Designing a minibinder for a bacterial hydrogenase maturation protease

Target sequence: MNPNVLVAGVGNILLGDDGFGVEVARRLSRTPQAQTVRVADFGIRSLHLAYELLEGYDTLVLIDAMSRGDTPGTVFVVEPDLDHLERLDEPSADDGATPSPMLDAHTLHPAAVLRTARALGARLATIRIVGCEPAELEPRIGLSAPVEGAVERAVVLVGELVKTLGHATGTPANDSDANEANEAIETRGGSR

Starting binder sequence: PNWSASVKDIFTHFRMPKPEAEKFIEEVRRYGREEPYKAVIIEFDPEKDDPERGIVAFSVHLVQ

Here is the predicted structure of the unmutated complex.
Amino acid sequence: MNPNVLVAGVGNILLGDDGFGVEVARRLSRTPQAQTVRVADFGIRSLHLAYELLEGYDTLVLIDAMSRGDTPGTVFVVEPDLDHLERLDEPSADDGATPSPMLDAHTLHPAAVLRTARALGARLATIRIVGCEPAELEPRIGLSAPVEGAVERAVVLVGELVKTLGHATGTPANDSDANEANEAIETRGGSR
Amino acid sequence: PNWSASVKDIFTHFRMPKPEAEKFIEEVRRYGREEPYKAVIIEFDPEKDDPERGIVAFSVHLVQ
């Protein structure tokens, strides 16, 4: 049996709150998941994640620290528009005029991953990004207080998303069919 | 190939003032002893230092 939902924690644990997605994925891995769900830590290797998306997944839940100018520790859900992936691009702090975000050794860039996966032929019916506003992105091991406080909220949110998406994504419900949609948290992508 | 094992490594370049670098490197080495990494490799890159500002350049590689 191959999972059809990938929960991918991403980010650089050497850069403070950029380790958020990795920490959430680690905590989720301590909890049993349905056989249709794979939880994995991808760190900063953009190409590895892009290639993994070719393995028959129809759903991606990406967990990432994302700066949008919100209060640090704010957790939100983005449904990216695949025809306008540039809306996921964060203001560049230090990549200058680099022509290839996939070669950025500092962190993983979701828009670049999704562009690459799509160009490689990945067929994702559903994408959600669970983001958290960082407080600190300086060289440091560990999360800031507000982002550390957000980890458990994100774990709960991802668990609920996976349950809802596993029942609603157009997969024929041949296993135990608990058609329960508790909520869909919908946060429009894009900056304010 | 063993694609997923090798691509989970963290490899990052840093430039920062020397006192901060020493503090951060010690924190990274402690973290590497507490977590199941195969190696923690720290390499200095003097060609990218900024001696006028007291900045040292180095990389950190957490090998899984």

All structures here are computed models, so every effect on binding is a prediction rather than a measurement.

Round 1. The first replacement is Glu20→Arg, in the binder's first helix, where the glutamate has no lasting contact with the target. The result is a predicted gain over the starting design, and this variant becomes the reference. Arg20 forms a salt bridge with target Glu138, and binder Val28 picks up target Leu14. Turning a negative charge positive beside an acidic residue is the likely benefit.

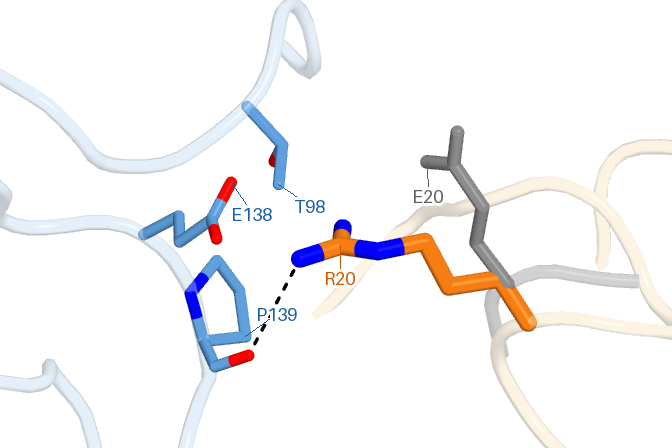
Glu20→Arg with target Thr98, Glu138 and Pro139, showing the old side chain in gray, the new one in orange and target residues in blue. Only one of the repeated predictions is pictured each time, with dashes for its possible hydrogen bonds; the description keeps to bonds found in a majority of the models.

Round 2. Ala57→Gly removes a methyl group from the binder's fourth strand, at a position with no steady target contact. It scores below the reference and is dropped. Gly57 makes no contact either, so the interface offers no explanation. Glycine generally favors strands poorly and may loosen the fold.

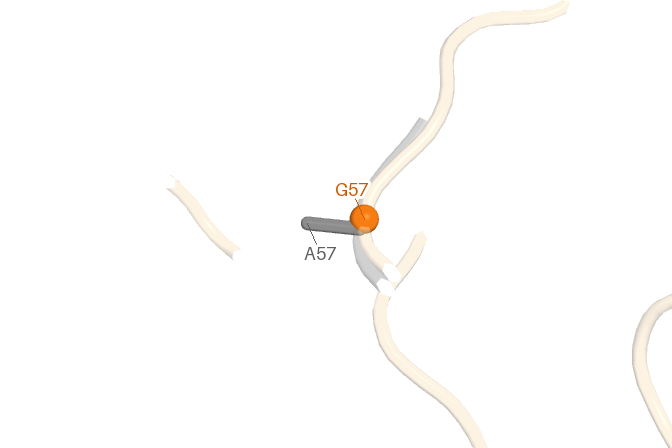
Ala57→Gly, with no target residue near enough to draw.

Round 3. Pro1→Ser alters the binder's N-terminal residue, which does not engage the target. The prediction is essentially unchanged, and the reference stays. Ser1 is equally uninvolved, and binder Trp3 gives up a contact with target Tyr51 at no evident cost.

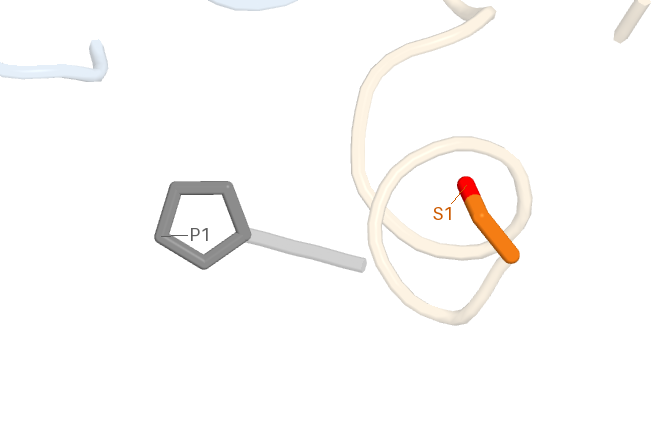
Pro1→Ser, with the old binder laid onto the new pose and no target residue close by.

Round 4. Three replacements come together: Pro36→Gly in a loop, His61→Glu in the fourth strand and Gln64→Arg at the C-terminus. Of the old residues only Gln64 reaches the target, grazing Arg26 and Asp41. The trio scores above the reference and takes its place.

Arg64 forms a salt bridge with target Asp41, despite lying near the like charge of target Arg26, while Gly36 and Glu61 stay out of contact. Elsewhere, binder Asp9 pairs with target Arg45, and binder Glu27 loses a hydrogen bond to the backbone of target Ile141. The new charge pairs plausibly help, but no single replacement can be credited.

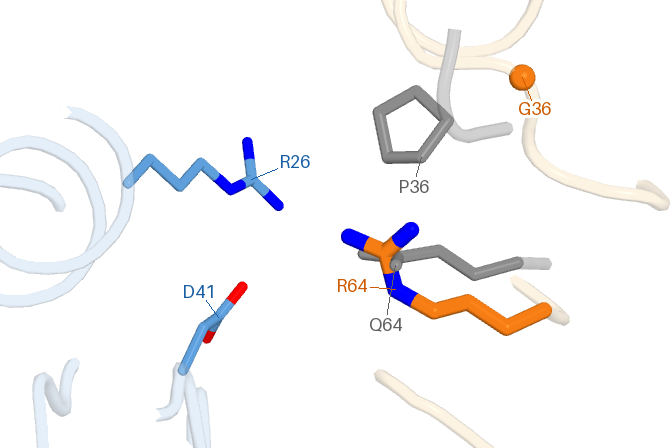
Gln64→Arg and Pro36→Gly, with target Arg26 and Asp41.

Round 5. Glu27→Trp puts a large ring in the first helix, where the glutamate rests against target Ile141. A large predicted loss follows, and Glu27 is kept. Trp27 lies against target Arg140 instead, suggesting that the ring is too bulky for the spot beside Ile141.

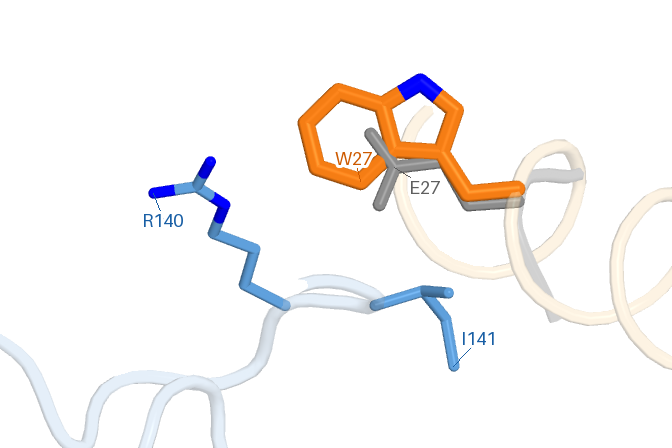
Glu27→Trp beside target Arg140 and Ile141.

Round 6. Phe14→Leu changes a second-strand residue that nestles among target Leu14, Leu15 and Pro139. This variant scores far below the reference and is discarded. The new leucine reaches only Pro139. Neighboring contacts rearrange too, with binder Thr12 losing its hydrogen bond to target Asn12 and binder Ile10 leaving target Ile44. Hydrophobicity alone seems insufficient here: spanning all three partners probably takes the broad aromatic ring.

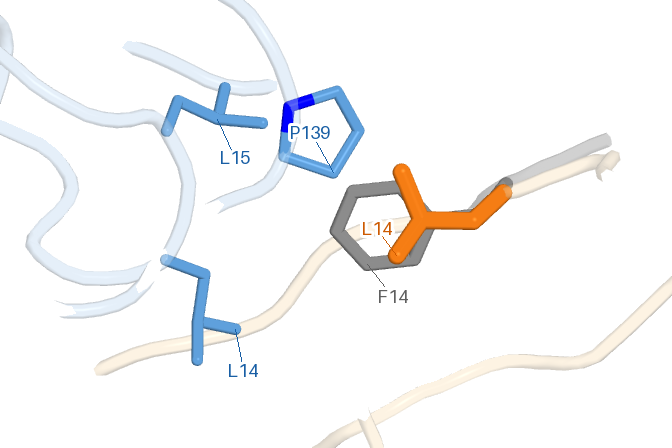
Binder Phe14→Leu with target Leu14, Leu15 and Pro139.

Round 7. Asp9→Ser replaces a loop residue that forms a salt bridge with target Arg45. The outcome is a predicted loss, so Asp9 stays. Ser9 only brushes Arg45, the binder shifts on the target, and binder Thr12 parts from target His106. The missing charge pair probably contributes, since a short neutral side chain cannot supply it.

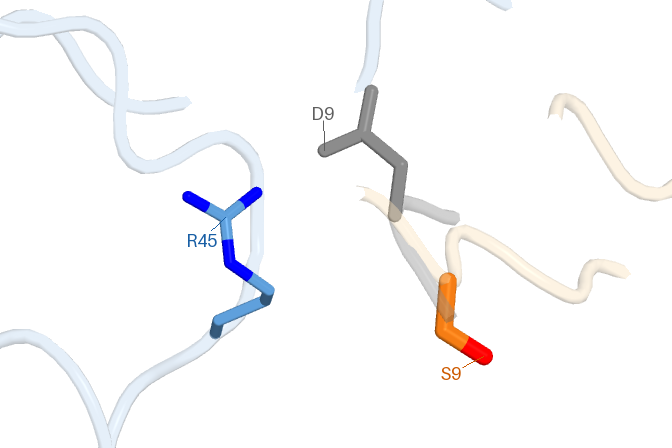
Asp9→Ser next to target Arg45.

Round 8. Glu27→Pro returns to the helix position that leans on target Ile141. It scores about level with the reference and is not adopted. Pro27 still meets Ile141. Although proline often disturbs helices, keeping this contact with a compact side chain seems to be enough here, even without the negative charge.

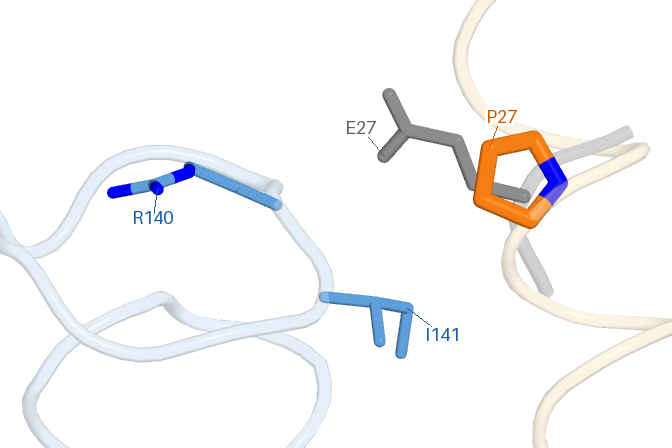
Glu27→Pro beside target Arg140 and Ile141.

Round 9. Tyr31→Phe removes the hydroxyl from a first-helix residue that covers target Ile13 and Ile141 and hydrogen-bonds to target Arg26. There is no appreciable predicted change, and the reference keeps Tyr31. Phe31 holds both isoleucines without the hydrogen bond, and binder Arg64 is no longer close to Arg26. The ring appears to matter more than its hydroxyl.

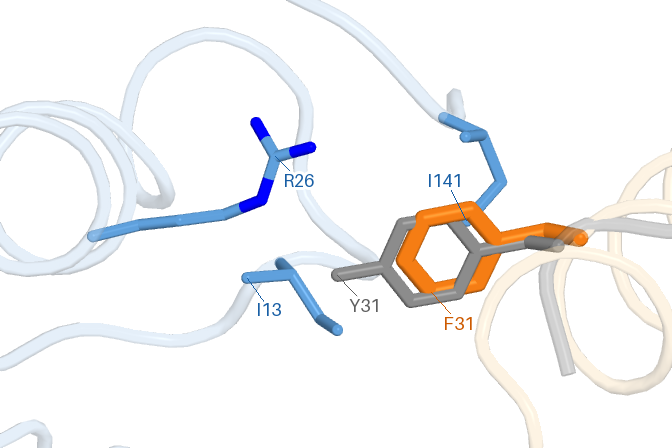
Tyr31→Phe with target Ile13, Arg26 and Ile141.

Round 10. Val28→Ile adds one carbon to a helix residue lying against target Leu14 and Ile141. The variant scores below the reference and is set aside. Ile28 keeps both partners, but the salt bridge from binder Asp9 to target Arg45 disappears. The local contacts do not explain the result, though extra bulk in a snug site could nudge the binder.

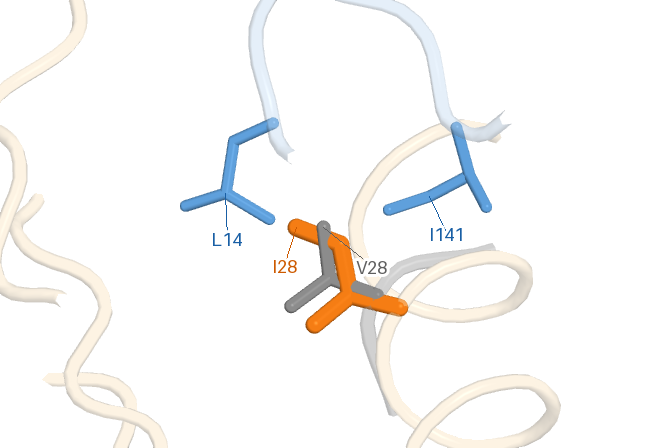
Val28→Ile with target Leu14 and Ile141.

Round 11. Lys8→Arg in the first strand accompanies Phe11→Tyr and Phe14→Met in the second. Lys8 and Phe11 only skim target Arg45 and Ile44, respectively, while Phe14 contacts target Leu14, Leu15 and Pro139. Together they bring a large predicted loss, and none is kept.

Arg8 has no steady partner, Tyr11 meets target Ala105, and Met14 retains only Pro139. Binder Glu27 also leaves target Ile141. The echo of round 6 makes the missing Phe14 ring a likely cause, although its share cannot be separated.

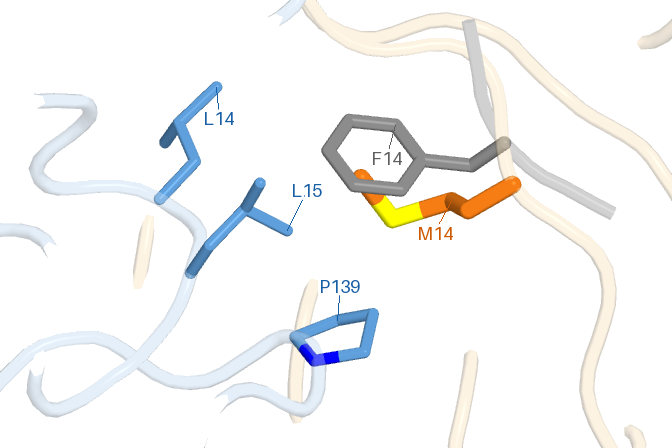
Binder Phe14→Met with target Leu14, Leu15 and Pro139.

Round 12. This round combines Ile10→Leu, Phe11→Met and Glu27→Asp. Ile10, in a loop, sits against target Asn12, Ile13, Leu14 and Ile44. Phe11 grazes target Ile44, and Glu27 touches target Ile141. The combination scores far below the reference, which stands. The model cannot place this binder with confidence, so there are no reliable new contacts to interpret and no way to single out one replacement.

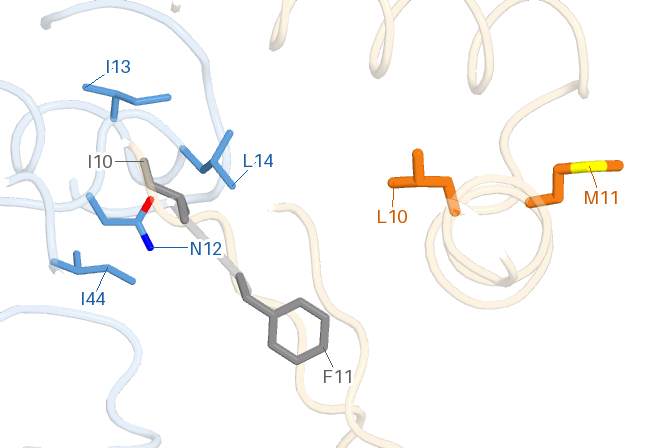
Ile10→Leu and Phe11→Met, with the variant laid onto the earlier design's pose near target Asn12, Ile13, Leu14 and Ile44.

Round 13. The replacements are Lys8→Gln, Thr12→His and Arg64→Trp. Lys8 lightly touches target Arg45. Thr12, in the second strand, hydrogen-bonds to target Asn12 and contacts target His106, and Arg64 pairs with target Asp41 near Arg26. The set gives a predicted loss and is not carried forward.

The binder shifts, with Gln8 meeting target Phe42 and binder Ser4 hydrogen-bonding to target Arg38. His12 keeps the bond to Asn12 and rests on target Leu15 and Ala105, while Trp64 finds no steady partner. The new contacts may fail to make up for the lost salt bridge, but the three effects are entangled.

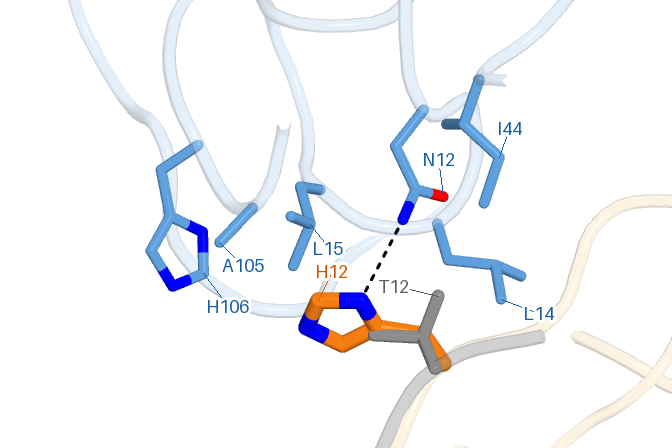
Binder Thr12→His with target Asn12, Leu14, Leu15, Ile44, Ala105 and His106.

Round 14. Phe24→Ile and Glu27→Phe, both in the first helix, are joined by Arg64→Trp. Phe24 lies across target Leu14, Pro139 and Arg140, Glu27 contacts target Ile141, and Arg64 bridges to target Asp41. The predicted loss is large, leaving the reference in place. No dependable binding pose emerges. Losing the ring at 24, adding bulk at 27 and removing the charge at 64 could each contribute.

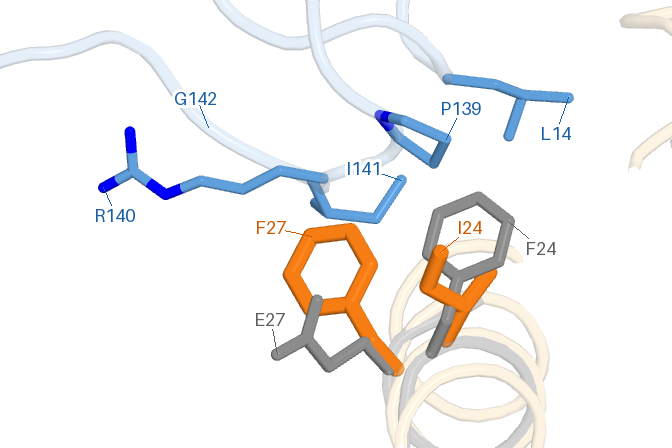
Phe24→Ile and Glu27→Phe, with the variant laid onto the earlier design's pose near target Leu14, Pro139, Arg140 and Ile141.

Round 15. Val60→Met lengthens a fourth-strand side chain that touches target Leu14. It scores below the reference, so valine remains. Met60 still contacts Leu14, and binder Trp3, His13 and Tyr37 gain target Tyr51, His106 and Ile13, respectively, but binder Glu27 loses target Ile141. As in round 10, a larger residue beside target Leu14 may disturb how the binder seats.

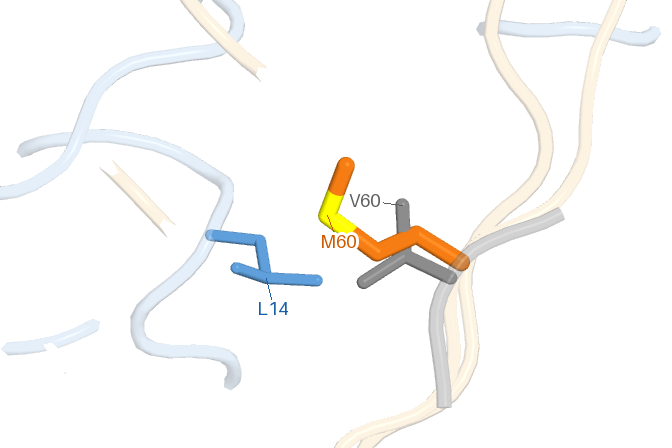
Val60→Met against target Leu14.

Round 16. Ile10→Gly removes the loop side chain that contacts target Asn12, Ile13, Leu14 and Ile44. This brings a predicted gain, and the variant becomes the reference.

Gly10 merely brushes Ile44, and the pose shifts. Binder Trp3 now lies on target Glu138 and Pro139, and binder Val7 reaches Ile44. The salt bridge from binder Asp9 to target Arg45 is lost, as is the contact of binder Thr12 with target His106. A smaller, more flexible residue probably lets the N-terminal segment settle more favorably, so even a side chain with many partners can be dispensable.

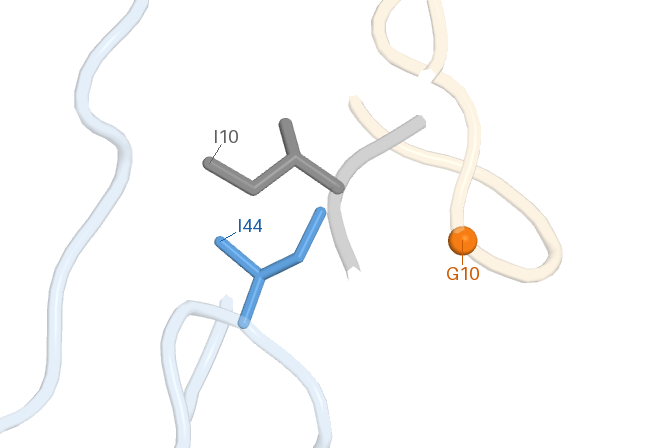
Ile10→Gly near target Ile44, with the old binder laid onto the new pose.

Round 17. Glu27→Val, Tyr31→Gln and Arg64→Trp are tried together. In the current reference, Glu27 rests on target Ile141 and hydrogen-bonds to its backbone. Tyr31 covers target Ile13 and Ile141 and bonds to target Arg26, while Arg64 pairs with target Asp41. The variant scores below the reference and is dropped.

Val27 and Gln31 contact only Ile141. Trp64 lies against Arg26 and hydrogen-bonds to Asp41, and binder Tyr37 and Leu62 gain target Ile13 and Leu14, respectively. These additions may not offset the missing ring at 31 and the lost polar contacts, though no replacement is isolated.

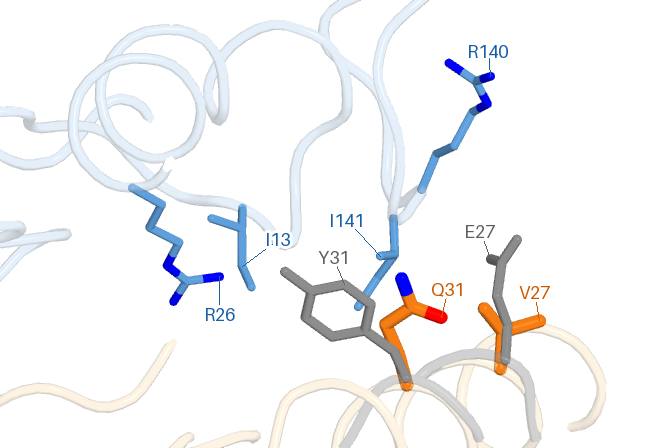
Tyr31→Gln and Glu27→Val with target Ile13, Arg26, Arg140 and Ile141.

The best design overall comes from round 16 and carries Ile10→Gly, Glu20→Arg, Pro36→Gly, His61→Glu and Gln64→Arg. It scores far above the start, with a confidently predicted interface.

Final binder sequence: PNWSASVKDGFTHFRMPKPRAEKFIEEVRRYGREEGYKAVIIEFDPEKDDPERGIVAFSVELVR

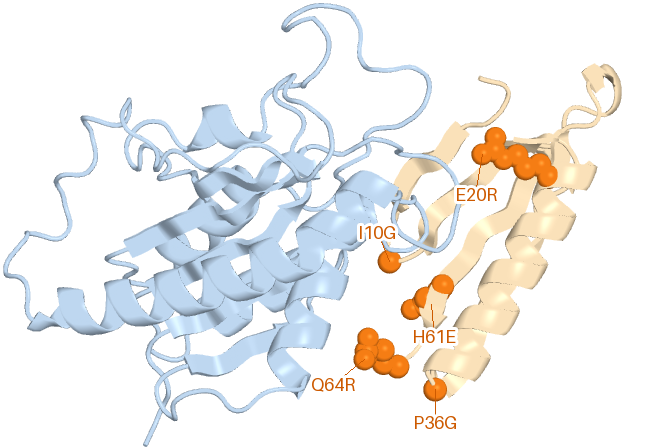
The whole final complex, with the target in pale blue, the binder in pale orange and side chains that differ from the start as orange spheres.

The predictions favor a close hydrophobic fit over two target loops, one bearing Ile13, Leu14 and Leu15 and the other Pro139 to Ile141. On the binder, position 14 prefers phenylalanine to leucine, and positions 28 and 60 prefer valine to the larger residues tried. Position 31 accepts tyrosine or phenylalanine. Met16, Phe24 and Leu62 complete this surface, though none is tested alone.

Around that core, the models favor binder Arg20 opposite target Glu138. They also retain hydrogen bonds from binder Thr12 to target Asn12 and from binder Tyr37 to target Arg26, along with a salt bridge from binder Arg64 to target Asp41 whose separate worth is unknown. Glycine is favored at binder position 10. With it, Trp3 lies against target Met102, Leu103, Glu138 and Pro139, Ala5 makes a backbone hydrogen bond with target Met102, and Val7 meets target Ile44 and Thr107.

The predictions argue against removing the ring at binder position 14, placing a bulky ring at 27, enlarging 28 or 60, and putting glycine at strand position 57. Serine in place of Asp9 is also disfavored, at least while Ile10 is present.